A binder for this site on UDP-N-acetylglucosamine kinase from Cyanophyceae faces a mixed surface. Greasy side chains on helices and strands lie among polar and charged ones, so it must cover the former without leaving the latter short of water or partners. All structures and binding effects described here come from prediction, not from experiment.

Target sequence: MTTIAITGLPGSGKTHLATALSLALQARGDASLLLHTDLLKVTLRQFDLPLTGPTYRGDIAAKLAAVRPYLEAQVAKAQRDRYYLVIEGTLALGFQPASGGSVCLELPAAERQRRIASKPIAARASLATSDLTAYAQLLRQQTPVAALRLDAMQPVAAQVQAILSAIAPA

Starting binder: SQSQKNVLNNLKEFFQGLLKFLFDHYEKLKEELKKNPGDKKIKKKIKMIKKSMKKVSKVYKKQIKQLEKAIKKS

Backbone model:
């Protein structure tokens, strides 16, 4: 079964895309499980990593290393139990599933700035930090070359169809 | 389908395990706060755990409801 890992800058619409993809799979009769990597950051407390603020803040490399074995186990479970697995979020950075693919959701800087400006002031402060610049650099460096790169400016339905086409049997 | 039943069972195991993990850590933090009543770091961790449990519960209820509908239709 296919696992799809969805990454992108905060504010690029990853969660919305992943939710829409999972619903589209279910609508065609395919079993799918949606995993938000934000839920996993609370388990990182055993490594004394920050639980507050954006997931990309702090030691991102330690966070990635801590969650990677869990993501791999979830892929293996989805294959054994024969369902699609959709993984989305900051902690999916650089993850290439053994049986599936990687998606990178790209948003032009000007549009990202416009979307940030439309958010409540408290949310804007968390999205405009130097940690975000560091995460953007890691995203460019670690996104697999074979990743499907999608334009976040496109309607989410078009983004979903591009993913479904890319994972269709030959 | 059996794959939809497998997803439902695996989802239940995942969320119930995560909620138990969060609750156990919440209880540990409450005991630590009793030992150090003014510790702002512990208070902040407790606040975040409670927020995380609420978020996890919301996601769980929504996904379970959707899957149970899909299984009932098949």
């Amino acid at each position: 079964m296919t696992t799809i890992a969805i990454t992108g800058l905060p504010g690029s619409g990853k969660t919305h895309l992943a939710t829409a993809l999972s619903l589209a799979l279910q609508a065609r009769g395919d079993a799918s499980l949606l995993l938000h990597t934000d839920l996993l950051k609370v388990t990182l407390r055993q490594f004394d990593l920050p639980l507050t603020g954006p997931t990309y803040r702090g030691d991102i490399a330690a966070k990635l290393a801590a969650v990677r074995p869990y993501l791999e186990a979830q892929v293996a479970k989805a294959q054994r139990d024969r369902y699609y697995l959709v993984i989305e979020g900051t902690l999916a950075l650089g993850f290439q599933p053994a049986s599936g693919g990687s998606v990178c959701l790209e948003l032009p800087a000007a549009e990202r700035q416009r979307r940030i400006a439309s958010k409540p002031i408290a949310a804007r402060a968390s999205l405009a930090t130097s940690d975000l610049t560091a995460y953007a650099q890691l995203l460019r460096q670690q996104t697999p070359v074979a990743a499907l790169r999608l334009d976040a400016m496109q309607p989410v339905a078009a983004q979903v169809q591009a993913i479904l086409s890319a994972i269709a049997p030959a | 389908s059996q794959s939809q039943k497998n997803v439902l069972n695996n989802l239940k195991e995942f969320f119930q395990g995560l909620l138990k993990f969060l609750f156990d850590h919440y209880e540990k933090l409450k005991e630590e706060l009793k030992k150090n009543p003014g510790d702002k770091k512990i208070k902040k961790k407790i606040k975040m755990i409670k927020k995380s449990m609420k978020k996890v519960s919301k996601v769980y209820k929504k996904q379970i409801k959707q899957l149970e509908k899909a299984i009932k239709k098949s």

The binder has 74 residues and meets the target with two helices. Each mutant is made from the working design, the best so far, and compared with it. Swaps always refer to the binder.

How does F14W/M48K fare? It is predicted to diminish binding sharply. F14, on the first helix, rests against target L35 and L40, while M48, on the second, only grazes the target. The mutant has no reliable placement. Tryptophan may be too bulky there, but the added lysine could share the blame.

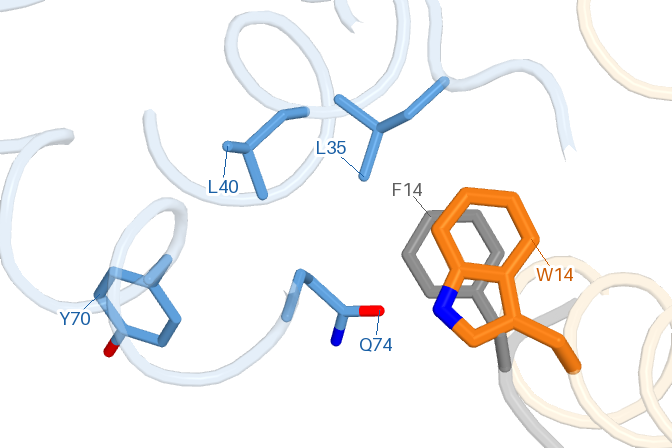
F14W beside target L35, L40, Y70 and Q74, with the old side chain gray, the new one orange and target residues blue. In every panel, a dashed line is a polar contact in that particular model; the discussion ignores those that don't recur across predictions.

What happens with V7F/L11Y? Predicted binding is greatly diminished. On the first helix, V7 nestles against target A31, S32, L33 and Y83, and L11 also leans on L33. No trustworthy complex emerges, perhaps because two aromatic rings crowd this strand surface.

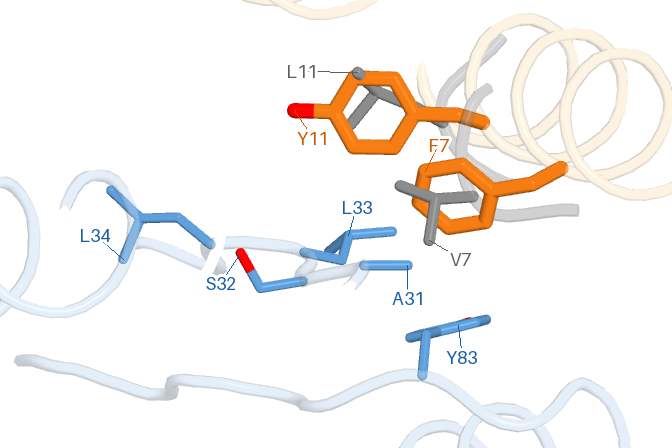
V7F/L11Y, laid onto the earlier pose, near target A31, L33 and Y83.

And Q4N/L18W? This pair is predicted to diminish binding severely. Q4 touches target A31, and L18, farther along the first helix, brushes target L39, V42 and T43. The mutant's position is uncertain. A large indole might hold the helices apart, though neither swap is tested alone.

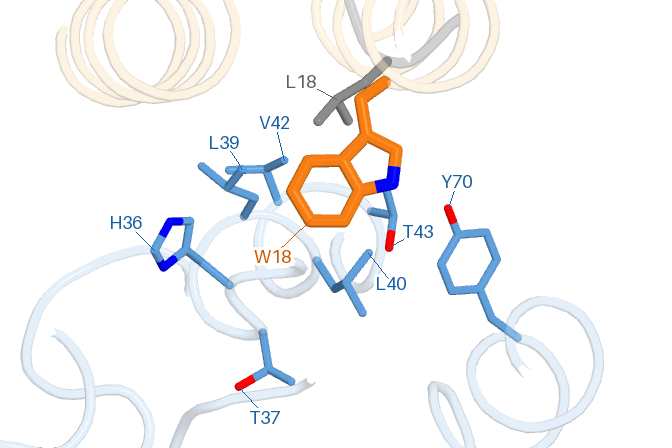
L18W, laid onto the earlier pose, near target L39, V42 and T43.

What does Q4H/N10D do? It is predicted to boost binding and becomes the working design. H4 keeps the contact with target A31. N10 hydrogen-bonded to target D81 and Y83; D10 retains the Y83 bond, lies against that ring and forms a salt bridge with target K77. The attraction may outweigh repulsion from nearby D81, although histidine could also contribute.

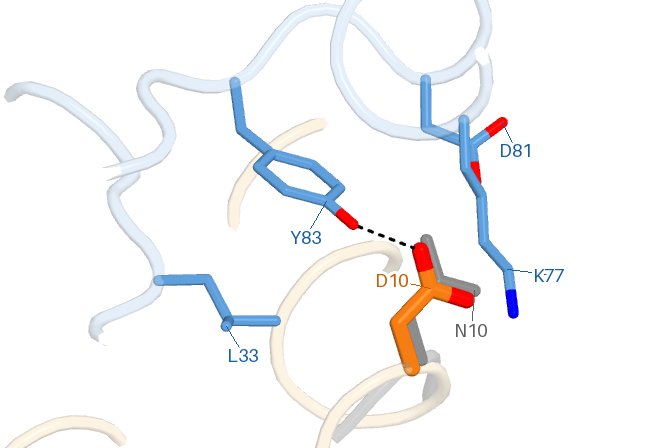
N10D among target L33, K77, D81 and Y83.

What comes of F21L alone? The model predicts a boost to binding, and the swap is kept. In the working design, this first-helix phenylalanine lies against target Q46, whereas leucine meets target T43 and F47. Binder L22 also gains target T43 and Q46, and binder F14 gains target Q74. The smaller, branched side chain seems to let the helix settle more snugly.

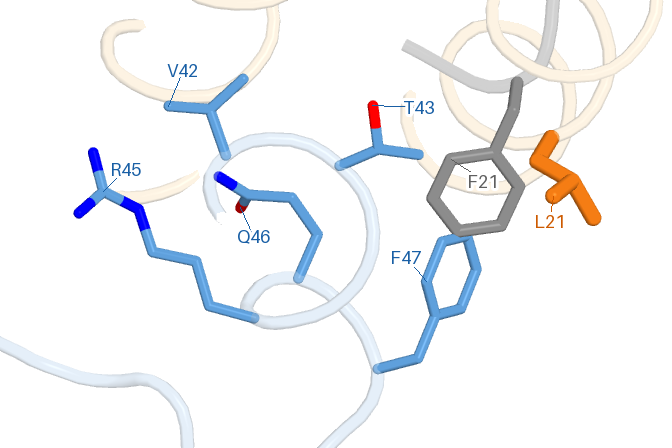
F21L beside target T43, Q46 and F47.

Where does F14K/K55R/Q63T lead? Predicted binding is heavily diminished. K14 hydrogen-bonds to target Q74 but abandons target L35 and L40. On the second helix, R55 preserves the salt bridge to target D38, while T63 loses the backbone hydrogen bond to target L34. Binder E13 also loses its bridge to target K77. Putting a charge in place of a ring beside two leucines is a plausible cost, though not an isolated one.

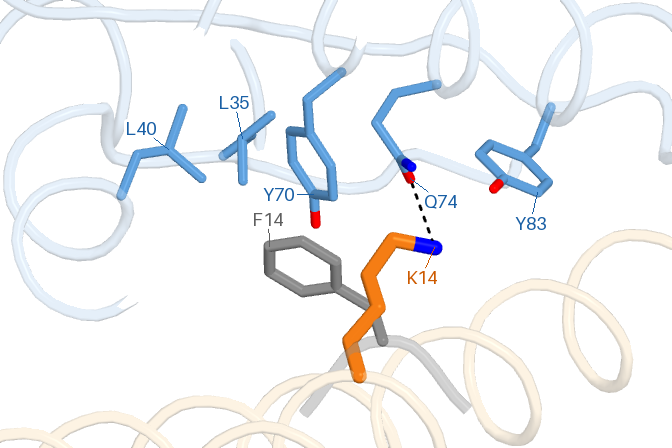
F14K near target L35, L40 and Q74.

How about D10E/L11H/L22F? These first-helix swaps are predicted to diminish binding drastically. Previously, D10 bonded to target Y83, L11 covered target L33, and L22 met target T43 and Q46. Now no dependable arrangement is found. A longer acid, a polar ring and a bulkier hydrophobe could each disturb the fit.

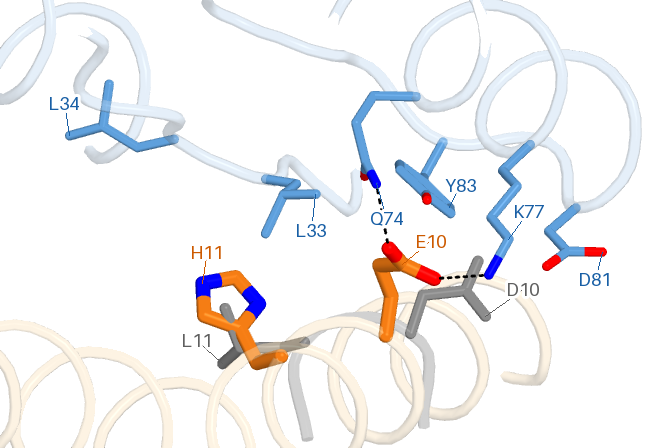
D10E/L11H near target L33, K77, D81 and Y83.

What is the effect of E13G/V59M? It is predicted to diminish binding. Glycine removes the salt bridge to target K77 and may loosen the first helix. On the second, M59 touches target L39 as valine did, while binder Q63 loses its packing against target L34. The missing charge pair is a likely contributor.

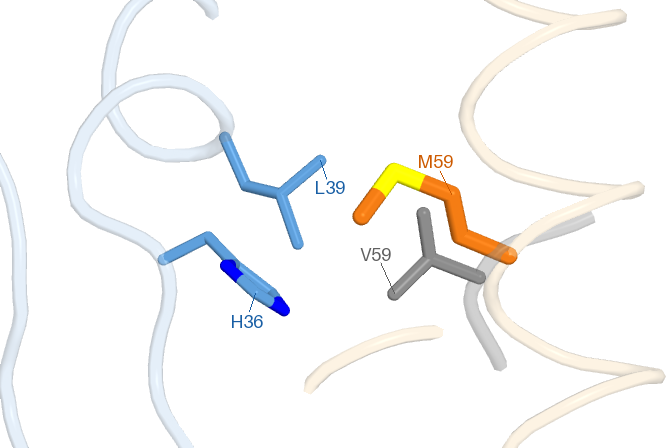
V59M beside target H36 and L39.

What follows from S3Q/L22N? Binding is predicted to diminish steeply. Near the start of the first helix, S3 hydrogen-bonds to the backbone of target R82, which Q3 merely touches. N22 trades leucine's packing against target T43 and Q46 for a hydrogen bond to T43. Binder F14 and F15 lose target L40 and L39, respectively, suggesting that the nonpolar face has shifted.

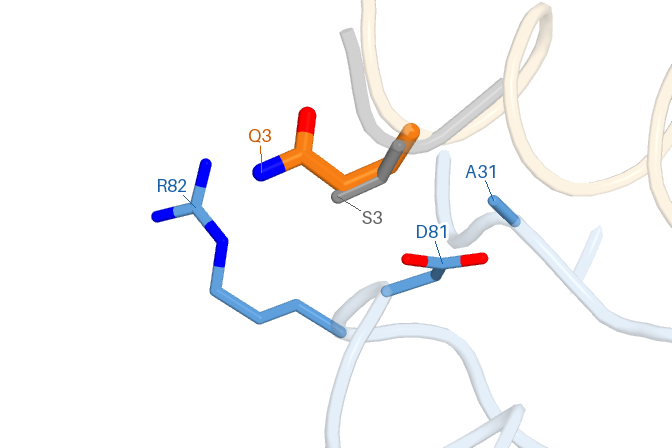
S3Q near target A31, D81 and R82.

How does V7M/S52L/Q63F compare? A large drop in binding is predicted. M7 adds target A31 and S32 to valine's current partners, L33 and Y83. On the second helix, L52 touches target V42 and Q46 but gives up serine's hydrogen bond to Q46, and F63 cannot bond to the backbone of target L34. Binder N6 and K55 lose their polar links to target D81 and D38. The extra nonpolar contact apparently fails to repay these losses.

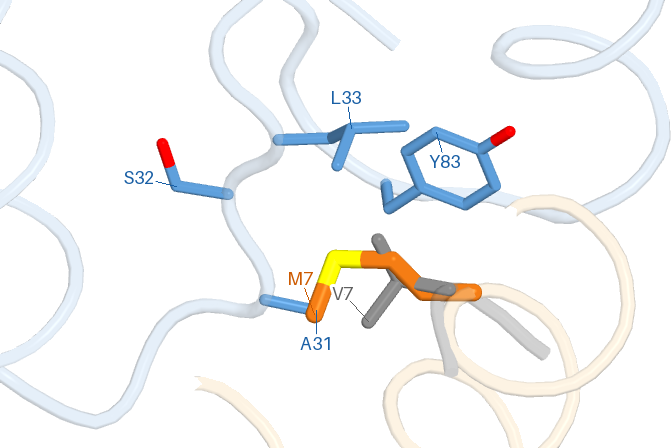
V7M against target A31, S32, L33 and Y83.

What about K55I by itself? Predicted binding is essentially unchanged, so the working design stays. The second helix loses its salt bridge to target D38, and isoleucine only skims target L39. That bridge seems dispensable, perhaps because water competes for both charges.

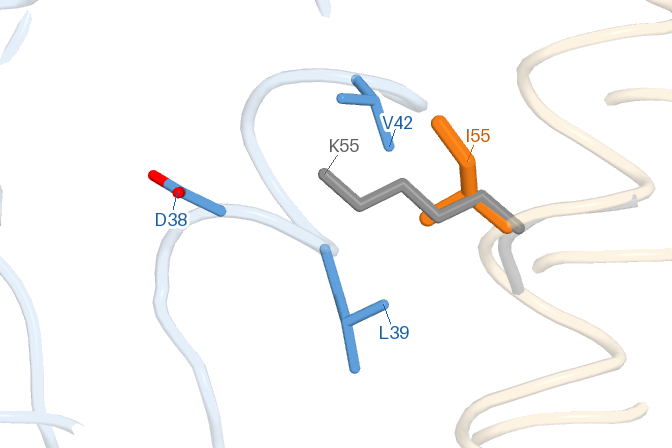
K55I near target D38, L39 and V42.

What does V7A/H25R bring? It leaves predicted binding about level and is not adopted. A7 still reaches target L33 and Y83. Farther along the first helix, R25 keeps histidine's hydrogen bond to the backbone of target Q46 but loses its packing against Q46 and F47. Both swaps appear tolerated, unless their effects cancel.

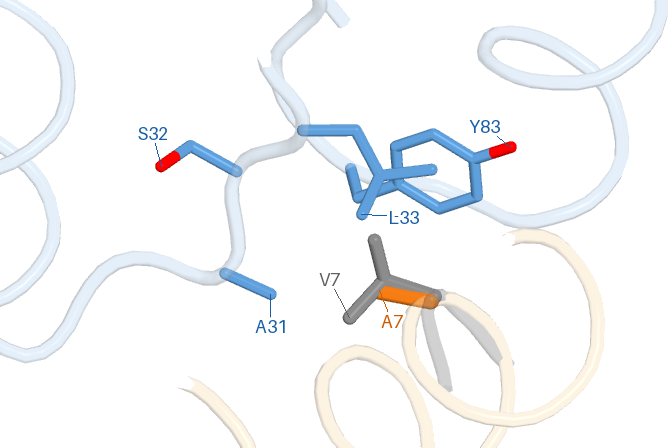
V7A beside target A31, S32, L33 and Y83.

How does K55F/V59A turn out? It is predicted to boost binding, and both second-helix swaps carry forward. F55 exchanges the bridge to target D38 for contact with target V42, while A59 largely withdraws from target L39, which binder L18 now meets. The ring may cover nonpolar surface that isoleucine missed, with alanine making room, but their shares cannot be separated.

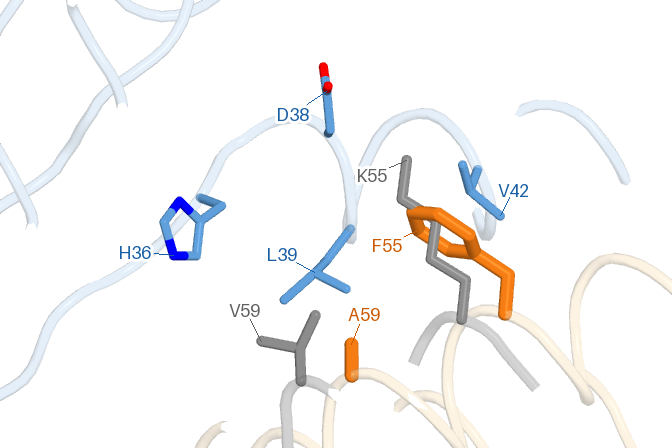
K55F/V59A near target H36, D38, L39 and V42.

And L21T/F55Y? The model expects this mutant to diminish binding. T21 retains target T43 and F47, and Y55 touches target L39 as well as V42, though binder S52 loses its packing against target Q46. The contacts hardly explain the result. Placing hydroxyl groups against greasy surface may be costly.

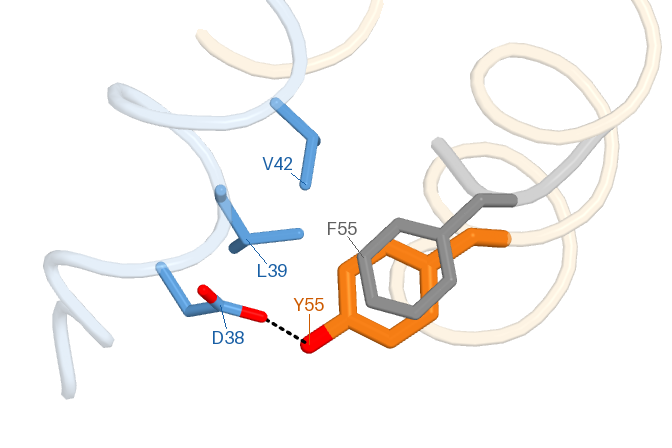
F55Y beside target D38, L39 and V42.

What results from H25R/S52A/Q63E? This combination is predicted to boost binding and becomes the working design. R25 keeps the backbone bond to target Q46 and the contact with F47, and adds a salt bridge to target D48. On the second helix, A52 gives up serine's hydrogen bonds but still touches target Q46, while E63 bonds to target H36 instead of the L34 backbone. The new polar pairings may explain the gain, yet R25 brought no such bridge or benefit alongside V7A, so context seems to matter.

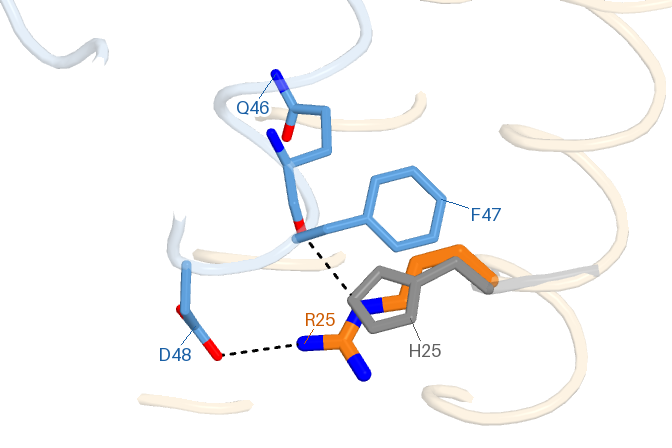
H25R beside target Q46, F47 and D48.

That mutant is the best overall, with a confidently modelled interface and far stronger predicted binding than the start. It carries Q4H/N10D/F21L/H25R/S52A/K55F/V59A/Q63E.

Final binder: SQSHKNVLNDLKEFFQGLLKLLFDRYEKLKEELKKNPGDKKIKKKIKMIKKAMKFVSKAYKKEIKQLEKAIKKS

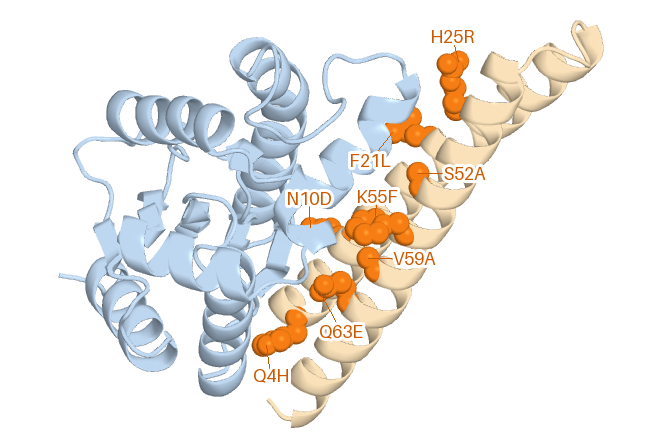
The final complex, with the target pale blue, the binder pale orange and side chains that differ from the start as orange spheres.

The predictions favor a nonpolar stripe along the binder's first helix: a small residue at 7 and leucine at 11 over target L33, phenylalanines at 14 and 15 against target L35, L40 and L39, and leucines at 18, 21 and 22 along the target helix from L39 to F47. On the second helix, they favor phenylalanine at 55 over target L39 and V42, with alanines at 52 and 59.

Around this core, they favor matched polar partners: binder S3 and N6 for the backbone of target R82 and D81, acids at 10 and 13 near target K77, arginine at 25 for target D48, and glutamate at 63 for target H36. They disfavor mutants with bulkier residues at 7, 11, 14, 18 or 22, or polar ones within the stripe. Most of these preferences rest on combined swaps, and only F21L shows a predicted gain on its own.